# Substitutions in a minibinder against a Halobacteriales histidine kinase

The target is a histidine kinase from Halobacteriales, possibly a single domain of it.

Target sequence: MNGTFESGGDDPAPVVEALRRRTNGPLYSVVRFDPDSFRILHVAGEAASRYPTESAMVEHFERIFAYVGIDFAEKTLFSDVLLPDAGTVRYMTTSLDSVKVVRIYEKSEGVFLGVDPEEAVPPLVDAVGEHLFEFRDR

Starting binder sequence: GAEELIRKIEHVISQLEAYIKRLERKVKKAEARGDAGAKEMKETLLAIIAYAEYKIRGLEAMIEQVKANM

The two are predicted to dock like this:
Amino acid sequence: MNGTFESGGDDPAPVVEALRRRTNGPLYSVVRFDPDSFRILHVAGEAASRYPTESAMVEHFERIFAYVGIDFAEKTLFSDVLLPDAGTVRYMTTSLDSVKVVRIYEKSEGVFLGVDPEEAVPPLVDAVGEHLFEFRDR
Amino acid sequence: GAEELIRKIEHVISQLEAYIKRLERKVKKAEARGDAGAKEMKETLLAIIAYAEYKIRGLEAMIEQVKANM
């Protein structure tokens, strides 16, 4: 079991607010994850409405995040075997025609972003790093 | 050295093997459900497992190449 969605009246996570301020186009999704699980922090209403039910949406994310464990092995392969003196993997980007997916890492967890294909990536990585680092300090 | 490199590659293989085991448990859960969404989930999981197994075979070949050059 590796995914949940919790819709509510609570304020969005601080990382979501920081990302909204740093994106010019739509912020389709923000999902926190680790090798075992994921938690949806934000899905834009237009993106969510493409699913017949919330359960169908969560199931789609379950299929997407079934890949996530491979990311963590890929990170280790790059940082320990292929480029051992280059430091750690900071992020990976998969740009599709209609959405850009950015996966941003901090230690053993990460944040998955769905954004417009034209969005600049480095400012988003900075925003996530600042808020993930801040949470880890507390 | 060559021994340290092999251990690093073996660690990556172990990460992939552990993840494959988690995906296999999800396959069994999808099989137990039996609905159309579960079928699509199972097909996705099997594809990801096959890809991870392919990566492991490549890493095992890398270990053998390192051993042959020791």

All structures and binding effects described here come from computation, not from measurement.

1. Against the target, the Y19H+K55R form is predicted to perform far better than the starting design. On the binder's first helix, His19 keeps the tyrosine's hydrogen bond to the backbone of target Ala66 and its contact with Gly69, while giving up the other contacts. A smaller ring may sit more easily there. On the second helix, Arg55 preserves the salt bridge to target Glu74, and elsewhere binder Arg22 settles against target Pro35 and Asp36. This design becomes the running best.

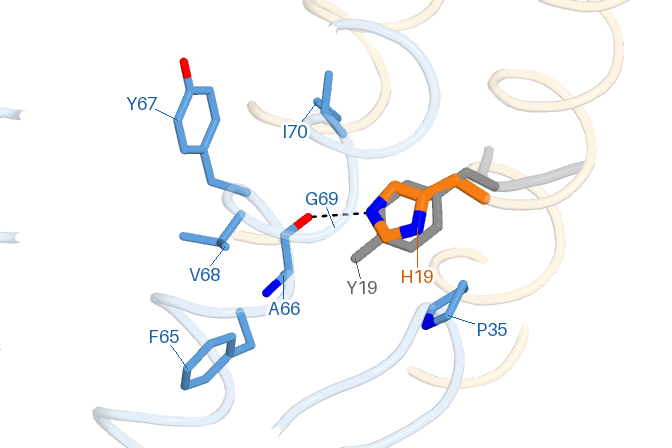
Y19H near target Ala66, Gly69 and Ile70, with the old side chain in gray, the new one in orange and target residues in blue. Dashes in these pictures mark polar contacts in a single prediction; only those that persist from model to model count as bonds in the text.

2. The affinity prediction for R25K+R55K shows no real departure from the running best. Neither residue at binder position 25 holds a lasting contact, while Lys55 keeps the salt bridge to target Glu74 and also touches Ile70. Either positive side chain seems to serve, which suggests that His19 supplied most of the earlier gain. The running best is unchanged.

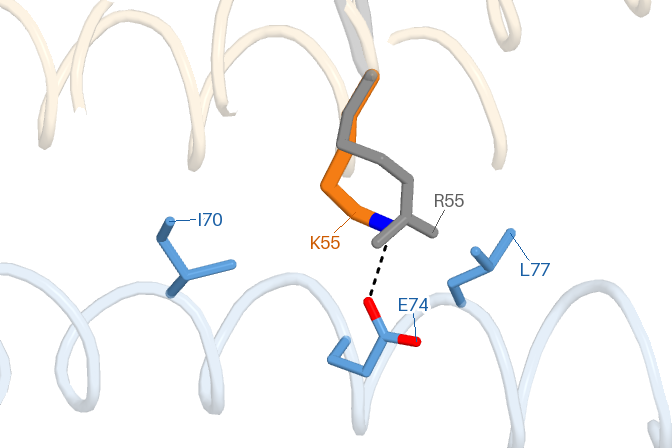
R55K with target Ile70, Glu74 and Leu77.

3. With L16A+K26R in place, the binder is expected to bind far worse. Leu16 rested on target Ala73, but Ala16 only grazes it, probably leaving a gap. Arg26 gains contact with target Met1 and a hydrogen bond to the Glu62 backbone, yet binder Glu40 loses its salt bridge to target Arg63. Both substitutions are dropped.

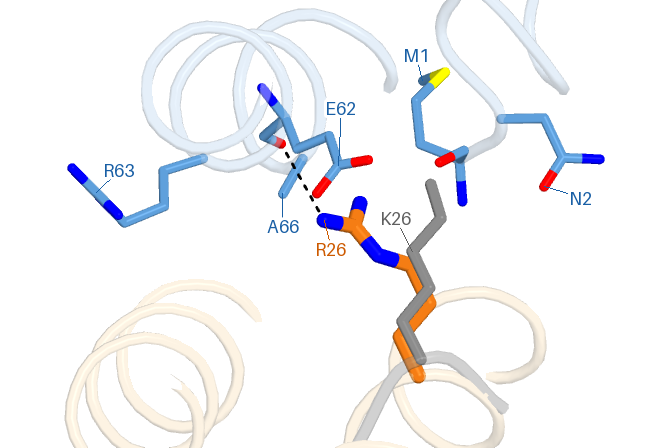
K26R with target Met1, Asn2 and Glu62.

4. The V12F+L23I+M41Y form is predicted to perform far worse than the running best. No reliable bound arrangement emerges, so there are no new contacts to inspect. Val12 had fitted against target Ala73, Thr76 and Leu77, Leu23 against Ala66, and Met41 against Glu59, Glu62 and Arg63. Aromatic rings may be too bulky for these sites, but the cause is unresolved and the design is set aside.

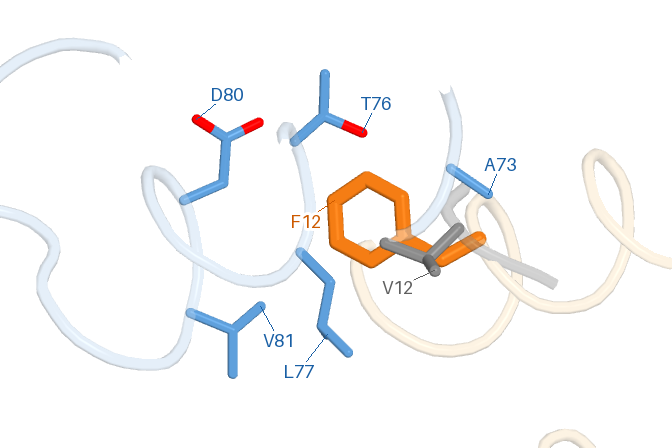
V12F with target Ala73, Thr76 and Leu77.

5. For E40W+M41Y, predicted affinity declines from the running best. Trp40 still lies against target Arg63 but has no charge to form the glutamate's salt bridge. Tyr41 retains target Glu62 and Arg63 while losing Glu59. Rigid rings may suit this charged patch less well than an acid and a flexible methionine. Neither is kept.

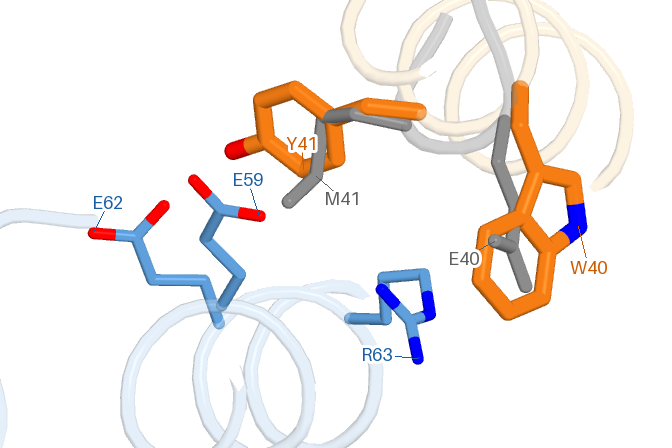
M41Y and E40W with target Glu59, Glu62 and Arg63.

6. Carrying L16Y+G37S+L59P, the binder is expected to bind better. Where Leu16 met only target Ala73, Tyr16 extends across Ile70, Ala73 and Glu74 and hydrogen-bonds to Glu74. Ser37 adds a hydrogen bond to target Glu59, and binder Pro59 maintains the leucine's contact with target Leu77. These additions apparently outweigh the loss of binder Glu40's salt bridge, though the credit cannot be divided. All three enter the running best.

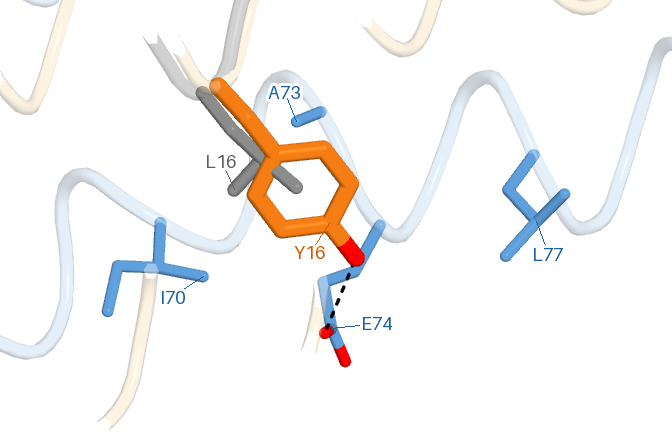
L16Y with target Ile70, Ala73 and Glu74.

7. Against the target, K8E+L23M+R55A is modelled as far worse than the running best. Ala55 cannot reach target Glu74, so that salt bridge disappears, and a new hydrogen bond from binder Tyr51 to Glu74 apparently fails to compensate. Glu8 withdraws from target Asp80, as like charges tend to do. Met23 simply preserves the contact with target Ala66. The charge changes are the likelier causes, and the design is discarded.

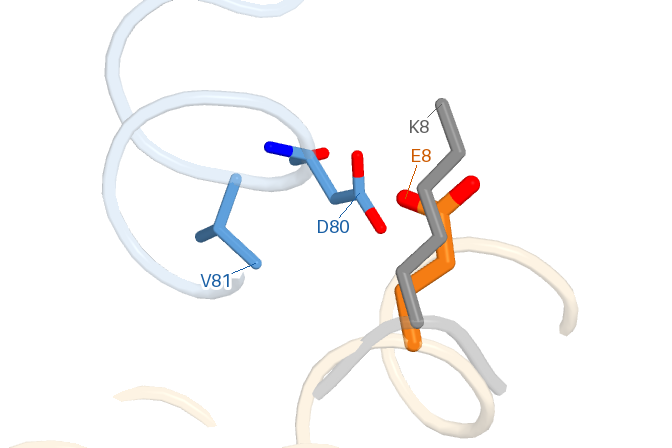
K8E with target Asp80 and Val81.

8. Predicted affinity for L45E+Y51L falls far below the running best. Leu51 touches the same target residues as the tyrosine, Tyr67 and Ile70, while Glu45 loses the leucine's faint contact with Ala66. The contacts alone explain little. A smaller covering surface at 51, or a charge at a possibly sheltered position 45, could be responsible. The running best stands.

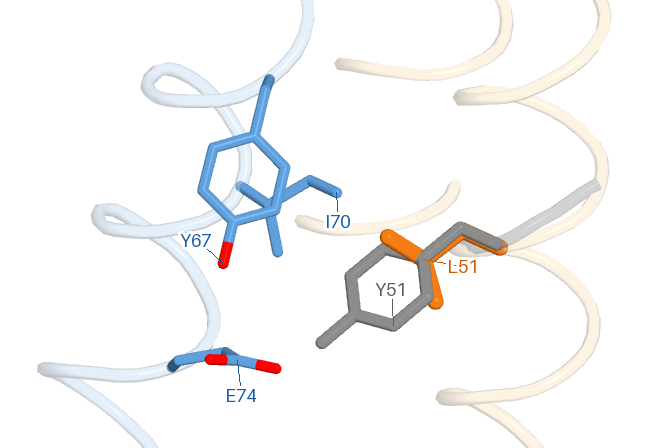
Y51L with target Tyr67, Ile70 and Glu74.

9. With Q15L+I48L, the binder is predicted to bind better. Leu15 gives up the glutamine's hydrogen bonds to target Thr76 and the Phe72 backbone but stays against Ala73 and Thr76, whose methyl groups may prefer a nonpolar neighbour. Leu48, like isoleucine, covers target Ala66 and Tyr67. Elsewhere, binder Lys29 gains a hydrogen bond to target Asn2 and Arg55 reaches Ile70, while His19 loses its backbone hydrogen bond. The pair joins the running best.

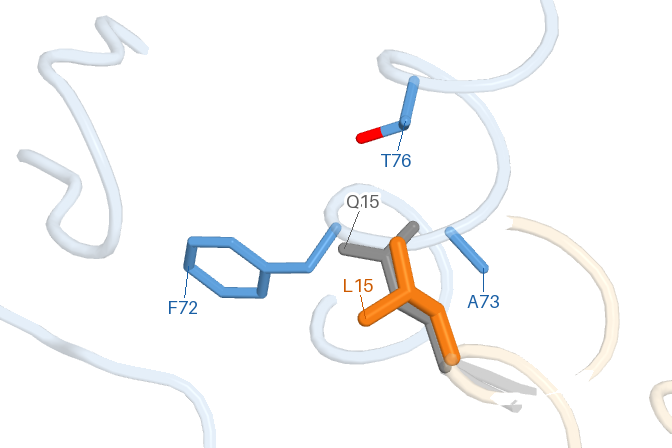
Q15L with target Phe72, Ala73 and Thr76.

10. The K8A+I9A+L15K form is expected to perform far worse than the running best. Ala8 touches target Asp80, but Ala9 retains little of the isoleucine's hold on Val81. Lys15 still lies against target Ala73 and Thr76, bringing a charge to a mostly nonpolar spot. Binder Arg22 and Lys29 also lose hydrogen bonds. Weaker hydrophobic packing is a plausible cause, and none of the substitutions is retained.

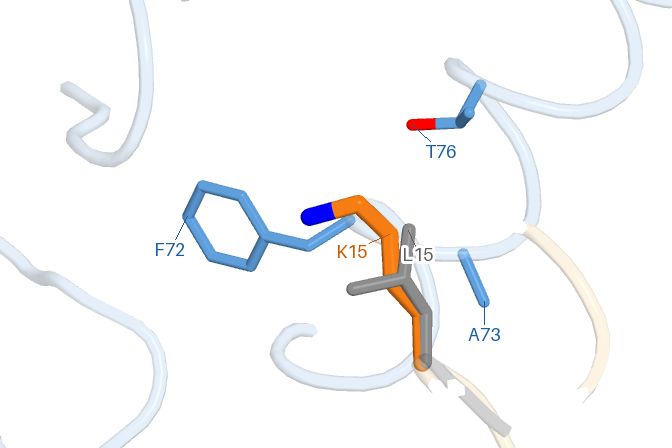
L15K with target Phe72, Ala73 and Thr76.

11. The affinity prediction for Y16L+K26M is a decline from the running best. Returning to leucine at 16 leaves only the contact with target Ala73, removing those with Ile70 and Glu74, including the hydrogen bond. Met26 sits closer to target Met1 than the lysine did. Although this is again a combined change, it supports the inference that Tyr16 is useful. The running best stays.

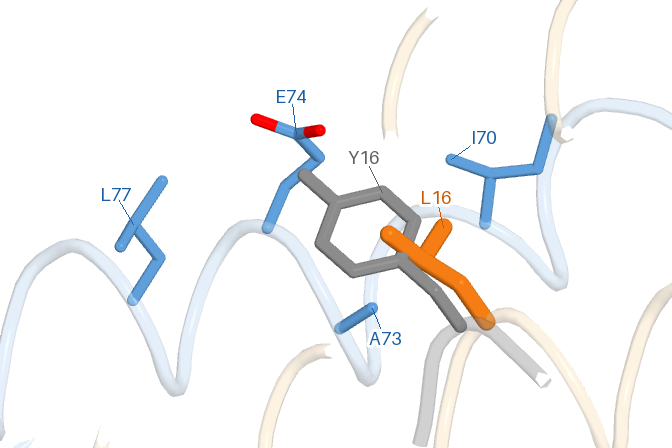
Y16L with target Ile70, Ala73 and Glu74.

12. With K8V+L15A+L23K in place, the binder is expected to bind far worse. Val8 contacts target Asp80, but Ala15 is too short to keep Thr76. Lys23 hydrogen-bonds to the backbone of target Ala66, placing a charge where leucine offered a nonpolar surface. Binder Met41 and Thr44 also lose target Glu59 and Arg63, respectively. The new hydrogen bonding does not appear to repay the lost packing, and the design is dropped.

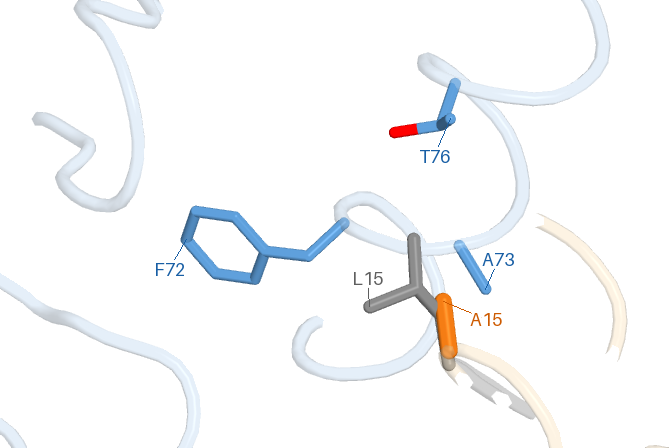
L15A with target Phe72, Ala73 and Thr76.

13. Against the target, the L5V+L15V+K29R form is predicted to perform worse than the running best. Val5 loses a marginal contact with target Val81, and Arg29 keeps the hydrogen bond to Asn2. Val15 touches target Phe72 and Ala73 but no longer Thr76, suggesting that reach matters here as well as nonpolar character. These substitutions go no further.

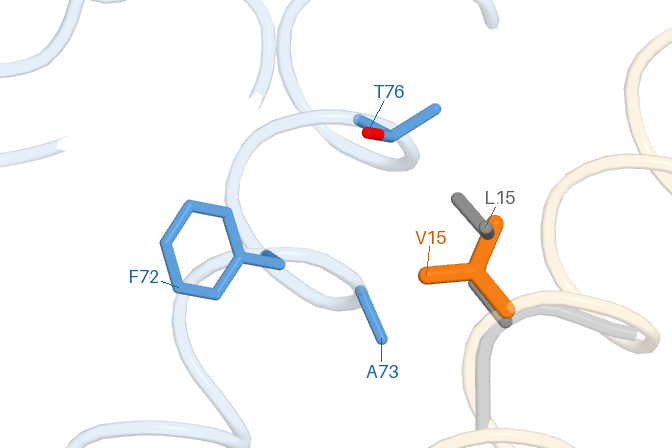
L15V with target Phe72, Ala73 and Thr76.

14. For L23A+L45A+A52L, computed affinity drops far below the running best. The binder finds no dependable placement on the target. Previously, Leu23 rested against target Ala66, Leu45 brushed it, and Ala52 lay just within reach of Ile70. Trimming two leucines may open a cavity, and enlarging position 52 may crowd the interface, but neither idea can be checked from contacts. The running best is retained.

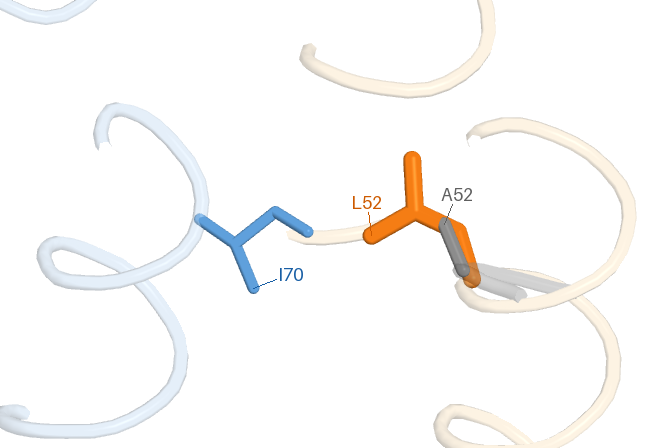
A52L with target Ile70.

15. Carrying K8E+R22L+M62G, the binder is predicted to bind far worse. Leu22 loses the arginine's hydrogen bond to the backbone of target Pro35 and only skims Pro35 and Asp36. Binder Gly62 abandons the methionine's contact with target Leu77 and may also loosen its own helix. Glu8 again puts a negative charge near target Asp80. Any of these could contribute, and all are discarded.

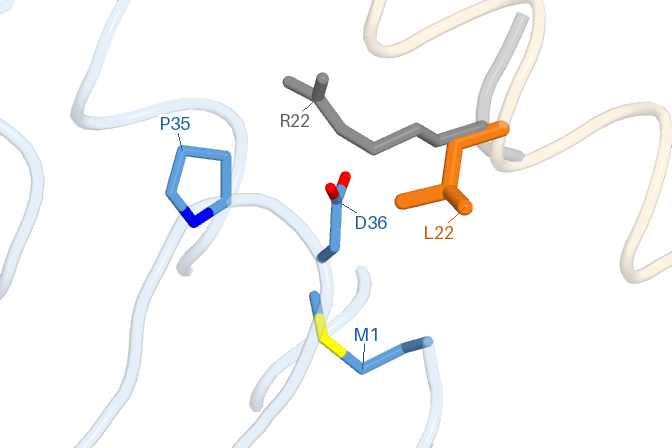
R22L with target Met1, Pro35 and Asp36.

16. The V12A+L15N form is modelled as performing worse than the running best. Ala12 keeps target Leu77 and Asn15 keeps Ala73, but both lose Thr76, which valine and leucine had covered together. Binder Arg22 also loses its backbone hydrogen bond. The shorter side chains probably leave this stretch of target helix poorly covered, and neither is adopted.

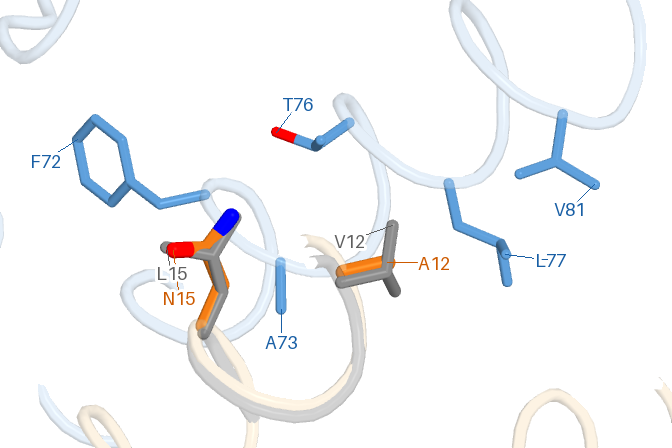
L15N and V12A with target Ala73, Thr76 and Leu77.

17. Predicted affinity for H19L+L48M shows a large decline from the running best. Leu19 retains target Ile70 but loses Gly69, while Met48 keeps the contacts with Ala66 and Tyr67. Binder Arg55 slips off target Ile70, and Met41 off Glu59. A compact, flat, polar ring may suit the exposed backbone around target Gly69 better than leucine does, although Met48 could share the blame. Neither substitution is kept.

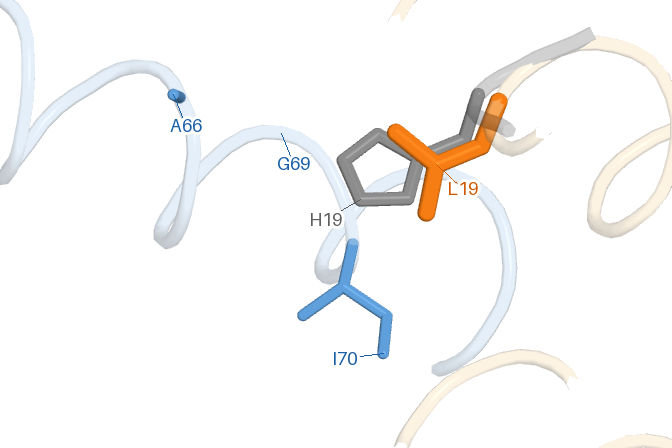
H19L with target Ala66, Gly69 and Ile70.

The best design overall is design 9, which carries Q15L+L16Y+Y19H+G37S+I48L+K55R+L59P. It is predicted to bind far better than the start, with a confidently modelled interface.

Final binder sequence: GAEELIRKIEHVISLYEAHIKRLERKVKKAEARGDASAKEMKETLLALIAYAEYRIRGPEAMIEQVKANM

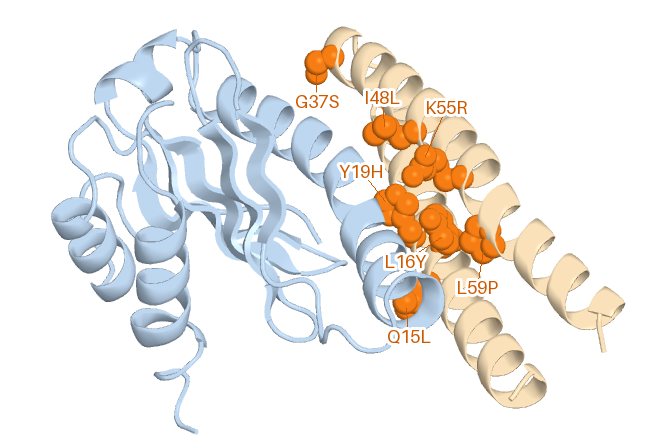
The final complex, with the target in pale blue, the binder in pale orange and side chains that differ from the start as orange spheres.

The predictions favor a binder whose two helices cover the target's helical surface from Glu59 to Val81 with closely fitted, mostly nonpolar side chains. Because substitutions came in groups, the preference at each position is an inference. On the first helix, the favored residues are Ile9 against target Val81, Val12 and Leu15 around Thr76, and Leu23 against Ala66. Position 16 appears to want tyrosine, which spans target Ile70 and Ala73 and hydrogen-bonds to Glu74, while position 19 does best with compact histidine over Gly69.

On the second helix, the predictions favor binder Met41 and Thr44 along target Arg63, Leu48 and Tyr51 over Tyr67, and Met62 beside Leu77. Pro59 also touches target Leu77, but its own benefit is unproven. Position 55 appears to need arginine or lysine to pair with target Glu74. Around the edges, binder Arg22 meets target Pro35 and Asp36, Lys29 hydrogen-bonds to Asn2, and Arg33 pairs with Glu59.

The predictions argue against shrinking the nonpolar side chains at binder positions 9, 12, 15, 16 and 23, adding bulk at 12, 40, 41 or 52, and introducing charge at 15, 23 or 45. They also disfavor an acid at position 8, next to target Asp80, and the removal of the positive side chains at 22 and 55.